Antibody mutations against an HxlR-type helix-turn-helix protein

A histidine on one of the target's helices marks this site, with acidic residues, an arginine and a small leucine patch nearby. The target is an HTH hxlR-type domain-containing protein from Bacteroidota, and the binder is an antibody Fv. All structures and outcomes here are computed predictions, and real binding may differ.

Target sequence: MKNSVCSLHATMELIGGKWKPLLLFHLLEGPQRSGVLQRMVPEISNKMFTQTMRELEHDQLLTRTVHAAVPPQVDYDLTTLGKSLAPILRDLDQWGKQFIS

Starting antibody: VH: QVQLVQSGAEVKKPGASVKVSCKASGYSSTARRVNWMRQAPGQGLEWMGWIHIIIGGPTYADKFQGRVTFTLDTSISTAYMELSRLRSDDTAVYYCARERFLSGQYAAISIWGQGTLVTVSS VL: DVVMTQSPLSLPVTLGQPASISCRSSQSLLDVDGFTDLHWYLQKPGQSPQLLIYEVSNRFSGVPDRFSGSGSGTDFTLKISRVEAEDVGVYYCMQNLQSPYTFGQGTKLEIK

Folding the sequences together gives this model.
């Protein structure tokens, strides 16, 4: 039930919001341990981080691997679909550089 | 408000296929997956799999792998479930249901279609 | 597969009295992120299932407050504080932590 007139609507439903593009961008560097990834976006709360990662996993943009340990260790990695965002995310980053002094 | 309306009851012979439709009315930005379940007469609920409404990429329960296909026609907001090589023990009510995030973080199957009775008899 | 076991399977209750339904999973439903993917559904006679409780204890929109859920790990309970005639039907617990998603066998609640 998507409006085919504006495909950007589908994009925004998948990766829209303050946190999703930032977390996806940092996963372009490769798999990340949960705590390491969260520290790359220091203003995100634990609750918002967990919620955002569950949404991205549910939308098949990343995979989550839980390793047996005490406490459990969680790694995130982009799927093939998630990796296909790389040019877009890098262009967004480049465009944003003009606003950083 | 989203409503799911399914196609009508079907009677099939063993070995045939059936295709059940599930049309969504209304729009919900929190809905991501259409799940399919079935319920044999007098029995409980059995999950068959899901399809993502934006991405596609269906997931099938192992029991149905190779016999079931989920598809979407986004132009008419309709999901389809096709089950092939029907057997008498496929007689059941088939349900579609939308899985969405509730309270922003809890995925749950929340909106169900009315069900489609498929009867397989010789 | 995660097996969901409900008890009792048949629950006759006097109108206005409390009811309690147990659900046990064959393995913990606690995700490492602290979510517990256990939900309760009611299927009224002749109807499709409807969501009552999600994530153990959260009432879905429009569900009366006489319904409550509790539990953790592998043991979960749905309670109805005062059973009304409209509560008749089959109650299912369900997990969506891992594929395949699985339901309990159902508990048929009837007014005696």
């Amino acid at each position: 039930m998507k409006n085919s007139v504006c495909s950007l609507h589908a994009t925004m439903e998948l990766i829209g919001g303050k946190w999703k593009p930032l977390l996806l961008f940092h996963l372009l560097e490769g798999p990340q341990r949960s705590g390491v990834l969260q520290r790359m976006v220091p203003e995100i709360s634990n609750k918002m981080f967990t919620q955002t990662m569950r949404e991205l996993e549910h939308d098949q943009l990343l995979t989550r691997t839980v390793h047996a340990a005490v406490p459990p260790q969680v790694d995130y990695d982009l799927t093939t679909l998630g990796k296909s965002l790389a040019p877009i995310l890098r262009d967004l980053d480049q465009w944003g550089k003009q606003f950083i002094s | 408000q989203v409503q799911l309306v399914q196609s009508g009851a079907e009677v099939k012979k063993p070995g045939a296929s059936v295709k059940v439709s599930c049309k969504a009315s209304g729009y919900s930005s929190t809905a991501r997956r259409v799940n399919w379940m079935r319920q044999a007469p007098g029995q409980g609920l059995e999950w068959m799999g899901w399809i993502h409404i934006i991405i596609g990429g269906p997931t099938y329960a192992d029991k149905f792998q190779g016999r079931v296909t989920f598809t979407l026609d986004t132009s008419i907001s309709t999901a389809y479930m096709e089950l092939s090589r029907l057997r008498s023990d496929d007689t059941a009510v088939y349900y579609c249901a939308r899985e969405r995030f509730l309270s922003g973080q809890y995925a749950a199957i929340s909106i169900w279609g009315q069900g489609t009775l498929v009867t397989v008899s010789s | 597969d995660v097996v969901m076991t409900q008890s009792p399977l048949s629950l006759p209750v006097t109108l206005g009295q409390p009811a309690s339904i147990s659900c046990r999973s064959s393995q913990s439903l606690l995700d490492v992120d602290g979510f517990t993917d256990l939900h309760w559904y009611l299927q009224k006679p002749g109807q499709s299932p409807q969501l009552l409780i999600y994530e153990v204890s959260n009432r879905f929109s429009g569900v009366p407050d006489r319904f409550s859920g509790s539990g953790s790990g592998t043991d979960f309970t749905l309670k109805i504080s005062r059973v009304e005639a409209e509560d008749v039907g089959v109650y299912y617990c369900m997990q969506n932590l891992q594929s395949p998603y699985t339901f309990g066998q159902g508990t048929k609640l009837e007014i005696k």

Numbering is sequential along each chain. Each design is made from, and compared with, the current lead, initially the starting antibody.

What happens with heavy-chain H52F in CDR-H2 and light-chain D37S in CDR-L1? The modelled interface deteriorates sharply. In the current lead, H52 hydrogen-bonds to target D59 and D37 forms a salt bridge with target R54. Neither replacement can reproduce its predecessor's interaction, a plausible cause, but the new complex is too uncertain to read.

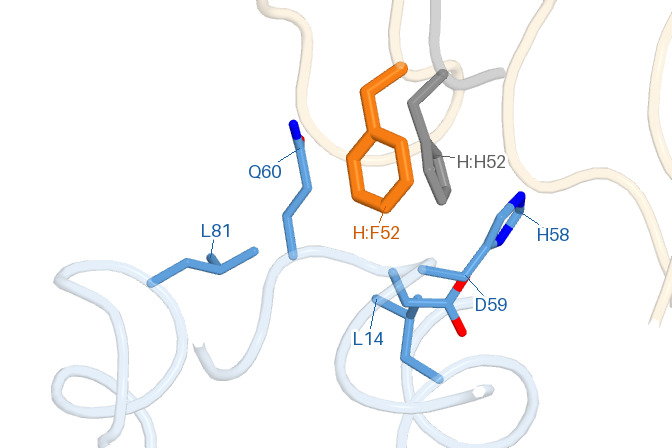
Heavy-chain H52F, with the old side chain gray, the new one orange, and target L14, H58, D59, Q60 and L81 blue. The close-ups each come from a single predicted structure, whose polar contacts are dashed; the discussion ignores those that don't recur across predictions.

How does light-chain S99T in CDR-L3 fare? By the score, it is about level with the current lead, which stays. Neither serine nor the slightly bulkier threonine makes lasting contact with the target.

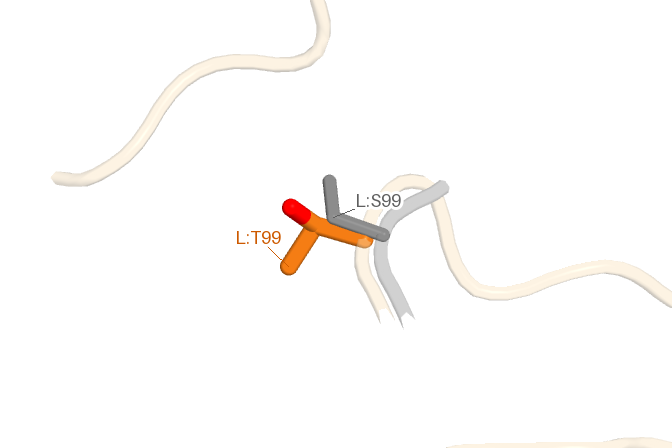
Light-chain S99T, with no target residue near enough to draw.

What does the charge reversal heavy-chain R33D do in CDR-H1? The modelled interface improves, and this design becomes the current lead. Aspartate still rests against target H58 and hydrogen-bonds to it, though arginine's bond to the backbone is gone. Elsewhere, heavy-chain W50 and Y106 and light-chain V32 gain packing, while the light-chain D33 salt bridge to target R64 and the heavy-chain Y27 bond to target E13 disappear. The benefit may come from this wider adjustment.

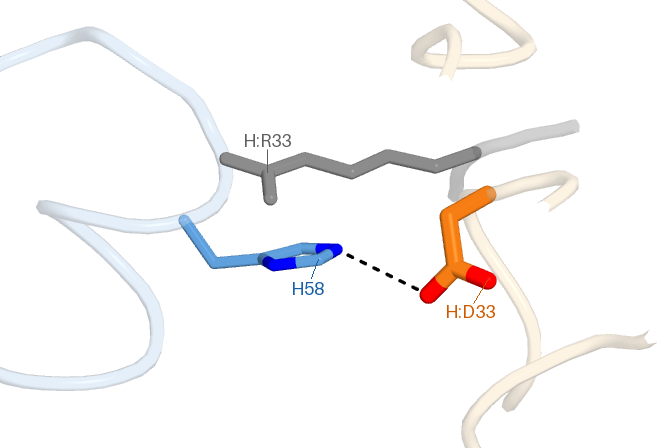
Heavy-chain R33D beside target H58.

What follows from heavy-chain V34S in CDR-H1 and I55T in CDR-H2? The modelled interface holds steady, and neither mutation is kept. Position 34 has no persistent target contact. Threonine retains isoleucine's packing against target L14 and L81, loses D59 and hydrogen-bonds to Q60, so polar contact may offset the smaller hydrophobic surface.

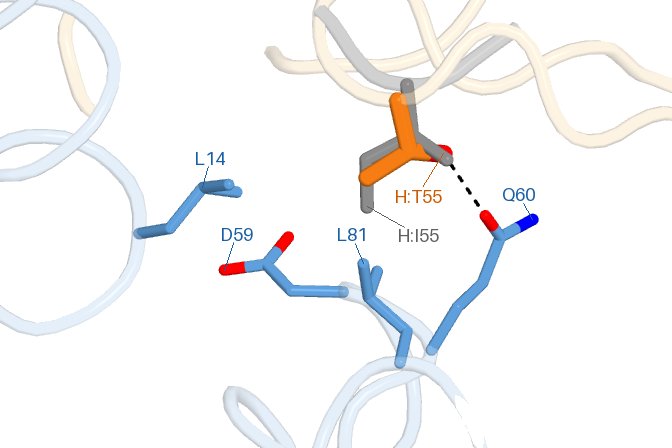
Heavy-chain I55T among target L14, D59, Q60 and L81.

What if heavy-chain D33G removes that CDR-H1 side chain? Little changes by the score, so the current lead keeps aspartate. Glycine gives up the bond and packing with target H58, but heavy-chain E99 now hydrogen-bonds to the histidine, perhaps compensating.

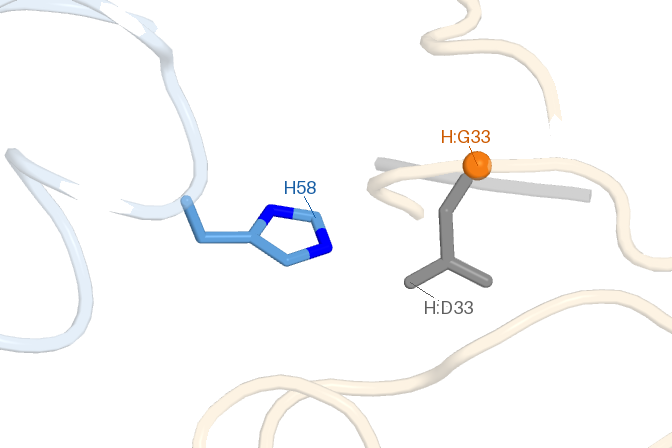
Heavy-chain D33G beside target H58.

How do heavy-chain R32H and D33L act together in CDR-H1? The design is inferior by the score and is set aside. Histidine hydrogen-bonds to target E13 and D59 but lacks arginine's salt bridge to D59, while leucine only grazes target H58. Since glycine is tolerated at 33, the lost charge at 32 is a reasonable suspect, though neither mutation is tested alone.

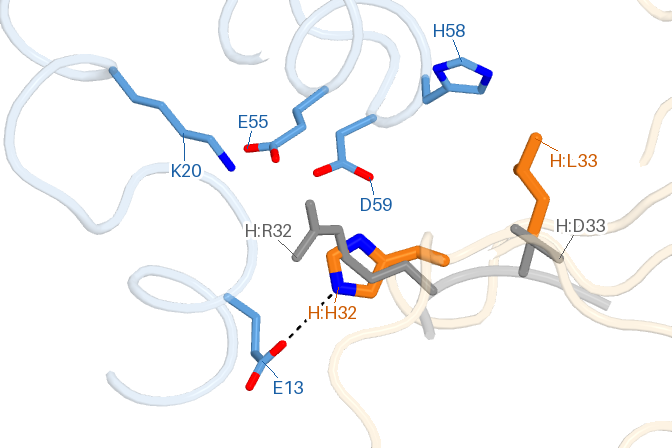
Heavy-chain R32H and D33L with target E13, K20, E55, H58 and D59.

What comes of heavy-chain D33R in CDR-H1 with Q105G and A107I in CDR-H3? This design is superior by the score, and all three mutations carry forward. The restored arginine again bonds to the backbone of target H58. Position 105 trades a glancing touch on target Q51 for a backbone hydrogen bond to R54, and isoleucine reaches H58 where alanine does not. Because arginine ranks below aspartate in the starting background, the CDR-H3 mutations plausibly supply the gain or change what suits position 33.

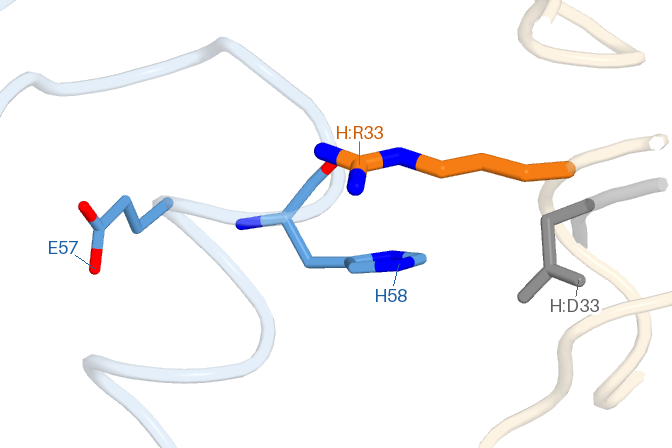
Heavy-chain D33R with target E57 and H58.

Where do heavy-chain R33Y and I55R take the design? The modelled interface deteriorates, and the current lead stands. Tyrosine keeps the packing and backbone bond with target H58, but exchanges the bond to its side chain for one to Q60. Arginine at 55 also engages Q60, leaving target L14, D59 and L81. A charged group probably suits those leucines poorly.

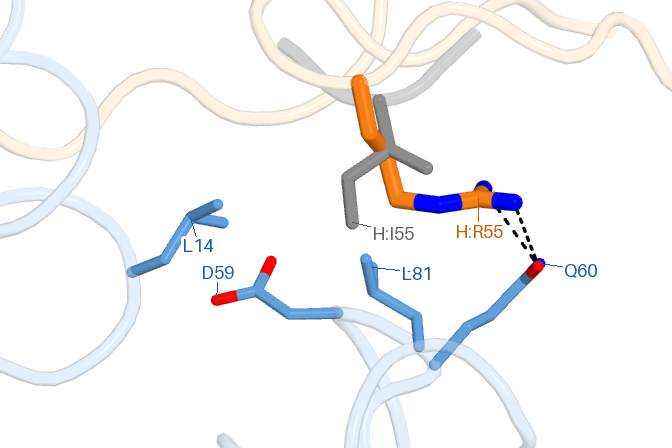
Heavy-chain I55R with target L14, D59, Q60 and L81.

What is the effect of heavy-chain T30K and V34S in CDR-H1? Together they improve the modelled interface and join the current lead. Unlike threonine, lysine brushes target E13, and heavy-chain R32 gains a salt bridge to that glutamate. Position 34 still has no steady contact. Extra positive charge near E13 is a plausible explanation, although the mutations are not separated.

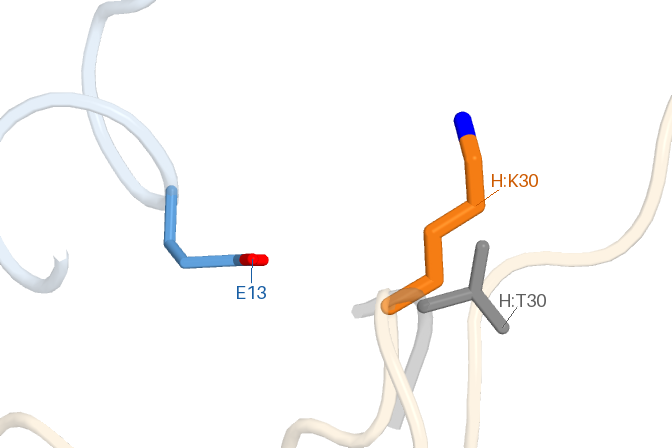
Heavy-chain T30K beside target E13.

How does a design with heavy-chain W50N and I55F in CDR-H2 and F101Y in CDR-H3 compare? It is far inferior by the score and is dropped. In the current lead, W50 skims target Q60, I55 lies against L14, D59 and L81, and F101 covers target E55, H58 and D59. Larger side chains at 55 and 101 might crowd these surfaces, but no reliable arrangement is predicted, so the cause stays open.

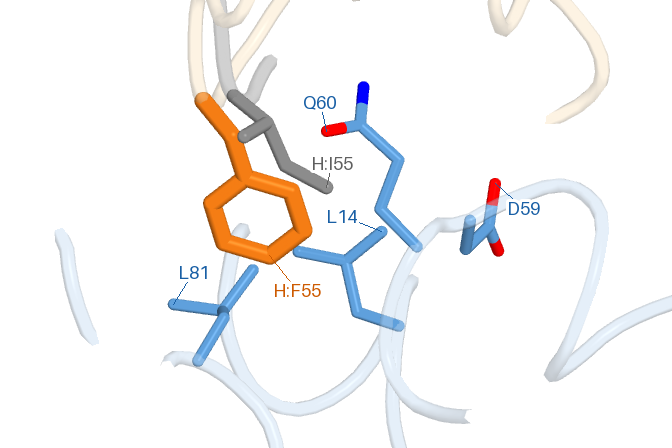
Heavy-chain I55F with target L14, D59, Q60 and L81.

What about heavy-chain F101L with light-chain D37K? The modelled interface deteriorates greatly, and neither is retained. Leucine keeps phenylalanine's contact with target E55 but loses H58 and D59. Lysine puts a positive charge beside target R54, where aspartate forms a salt bridge. Repulsion and reduced packing probably outweigh a new bridge from light-chain E55 to R54.

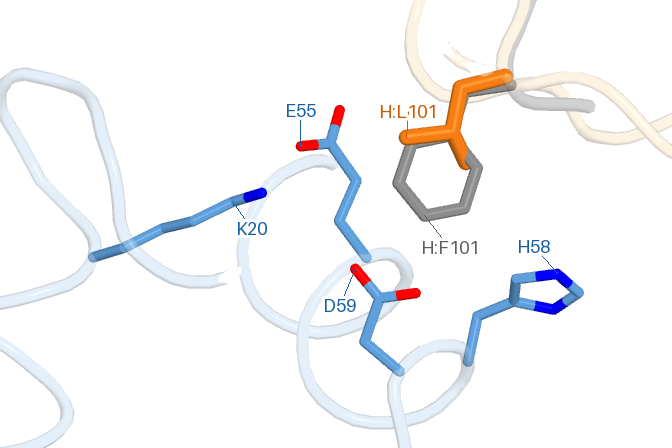
Heavy-chain F101L with target K20, E55, H58 and D59.

What results from heavy-chain R32K and G105Y? The design roughly ties by the score, leaving the current lead in place. Lysine preserves the salt bridge to target D59 but not the one to E13. Tyrosine keeps the backbone bond to target R54 and adds packing along K47, T50, Q51 and R54. Gains and losses may cancel.

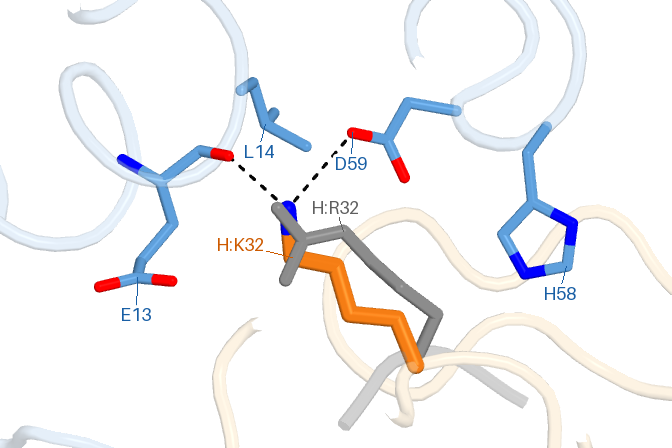
Heavy-chain R32K with target E13, L14, H58 and D59.

How do light-chain N96S and L97K in CDR-L3 perform? The design is superior by the score and becomes the current lead. Neither position has a steady target contact before or after, so direct contacts do not explain the result. The effect may be indirect: heavy-chain E99 gains a hydrogen bond to target H58 and light-chain E55 a salt bridge to target R54, while light-chain D33 loses its bridge to target R64.

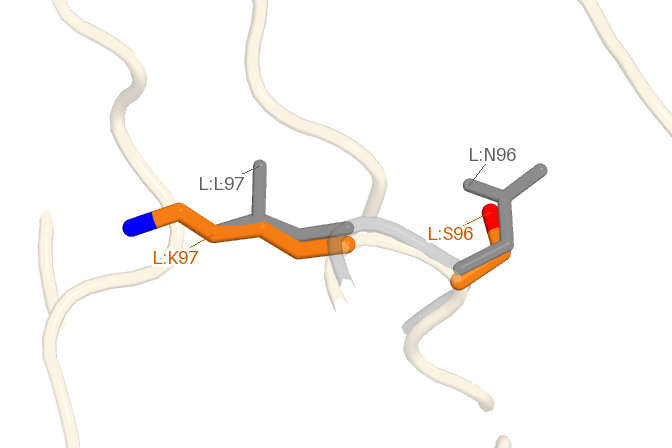
Light-chain N96S and L97K, with no target residue near enough to draw.

What happens when heavy-chain R33L accompanies light-chain D33W in CDR-L1? The modelled interface deteriorates, so both are discarded. Leucine still rests on target H58 but cannot supply arginine's hydrogen bonds. Tryptophan extends aspartate's contact with target T50 to R64, V74 and Y76, yet that broader footprint does not rescue the pair.

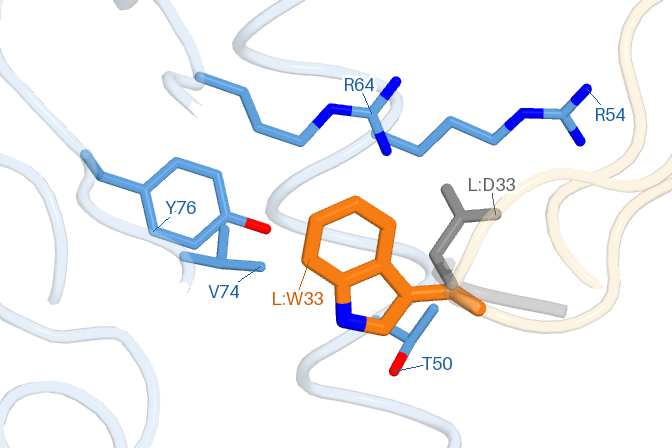
Light-chain D33W with target T50, R54, R64, V74 and Y76.

What do heavy-chain E99Y and I107Y do in CDR-H3? By the score, the result is far inferior, and the current lead remains. Tyrosine at 99 loses glutamate's hydrogen bond and scarcely meets target H58, while tyrosine at 107 keeps H58 but loses R54. Heavy-chain K30 and F101 also lose contacts, suggesting that the two rings fit poorly together here.

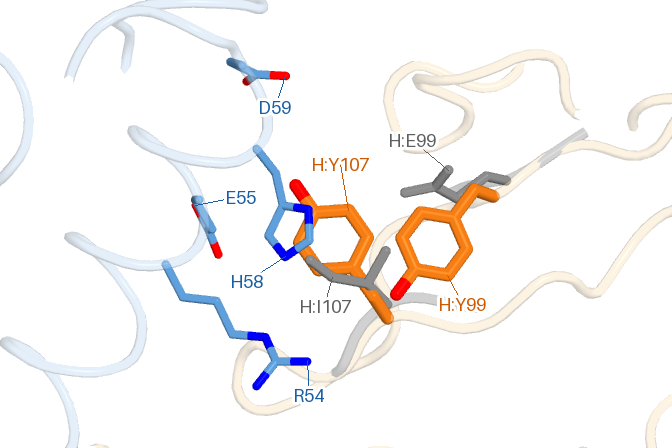
Heavy-chain I107Y and E99Y with target R54, E55, H58 and D59.

The best design overall carries heavy-chain T30K, V34S, Q105G and A107I with light-chain N96S and L97K, and heavy-chain position 33 is back to arginine. It is far superior to the start by the score, and its interface is predicted with confidence.

Final antibody: VH: QVQLVQSGAEVKKPGASVKVSCKASGYSSKARRSNWMRQAPGQGLEWMGWIHIIIGGPTYADKFQGRVTFTLDTSISTAYMELSRLRSDDTAVYYCARERFLSGGYIAISIWGQGTLVTVSS VL: DVVMTQSPLSLPVTLGQPASISCRSSQSLLDVDGFTDLHWYLQKPGQSPQLLIYEVSNRFSGVPDRFSGSGSGTDFTLKISRVEAEDVGVYYCMQSKQSPYTFGQGTKLEIK

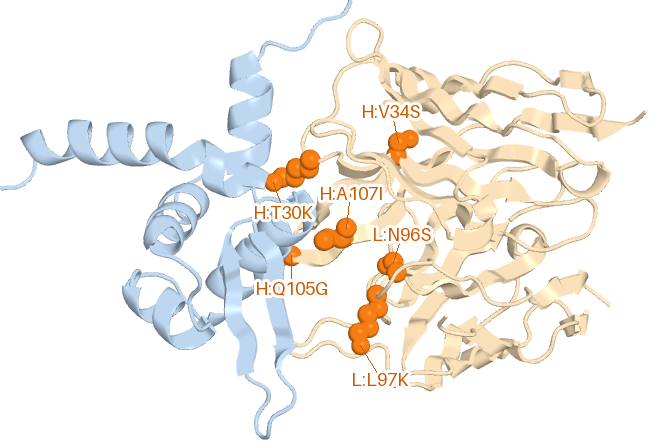
The final complex, with the target pale blue, the antibody pale orange and side chains that differ from the start as orange spheres.

The predictions favor surrounding target H58 with hydrogen-bond partners, here heavy-chain R33 and E99, and hydrophobic side chains, here heavy-chain F101 and I107. Heavy-chain position 33 depends on context, since aspartate and glycine both serve in an earlier background. The predictions also favor complementary charge: heavy-chain R32 faces target E13 and D59, supported by heavy-chain K30 and H52, while light-chain D37 and E55 meet target R54 and light-chain D31 meets target R64. Target L14 and L81 appear to suit a compact branched side chain, isoleucine or threonine, at heavy-chain 55.

The features to avoid all come from combined mutations, so each is an inference. The predictions disfavor removing or reversing the charge at light-chain 37, losing the charge at heavy-chain 32 or the hydrogen bond at heavy-chain 52, placing leucine at heavy-chain 33, replacing heavy-chain F101, and adding bulk at heavy-chain 55, 99 or 107.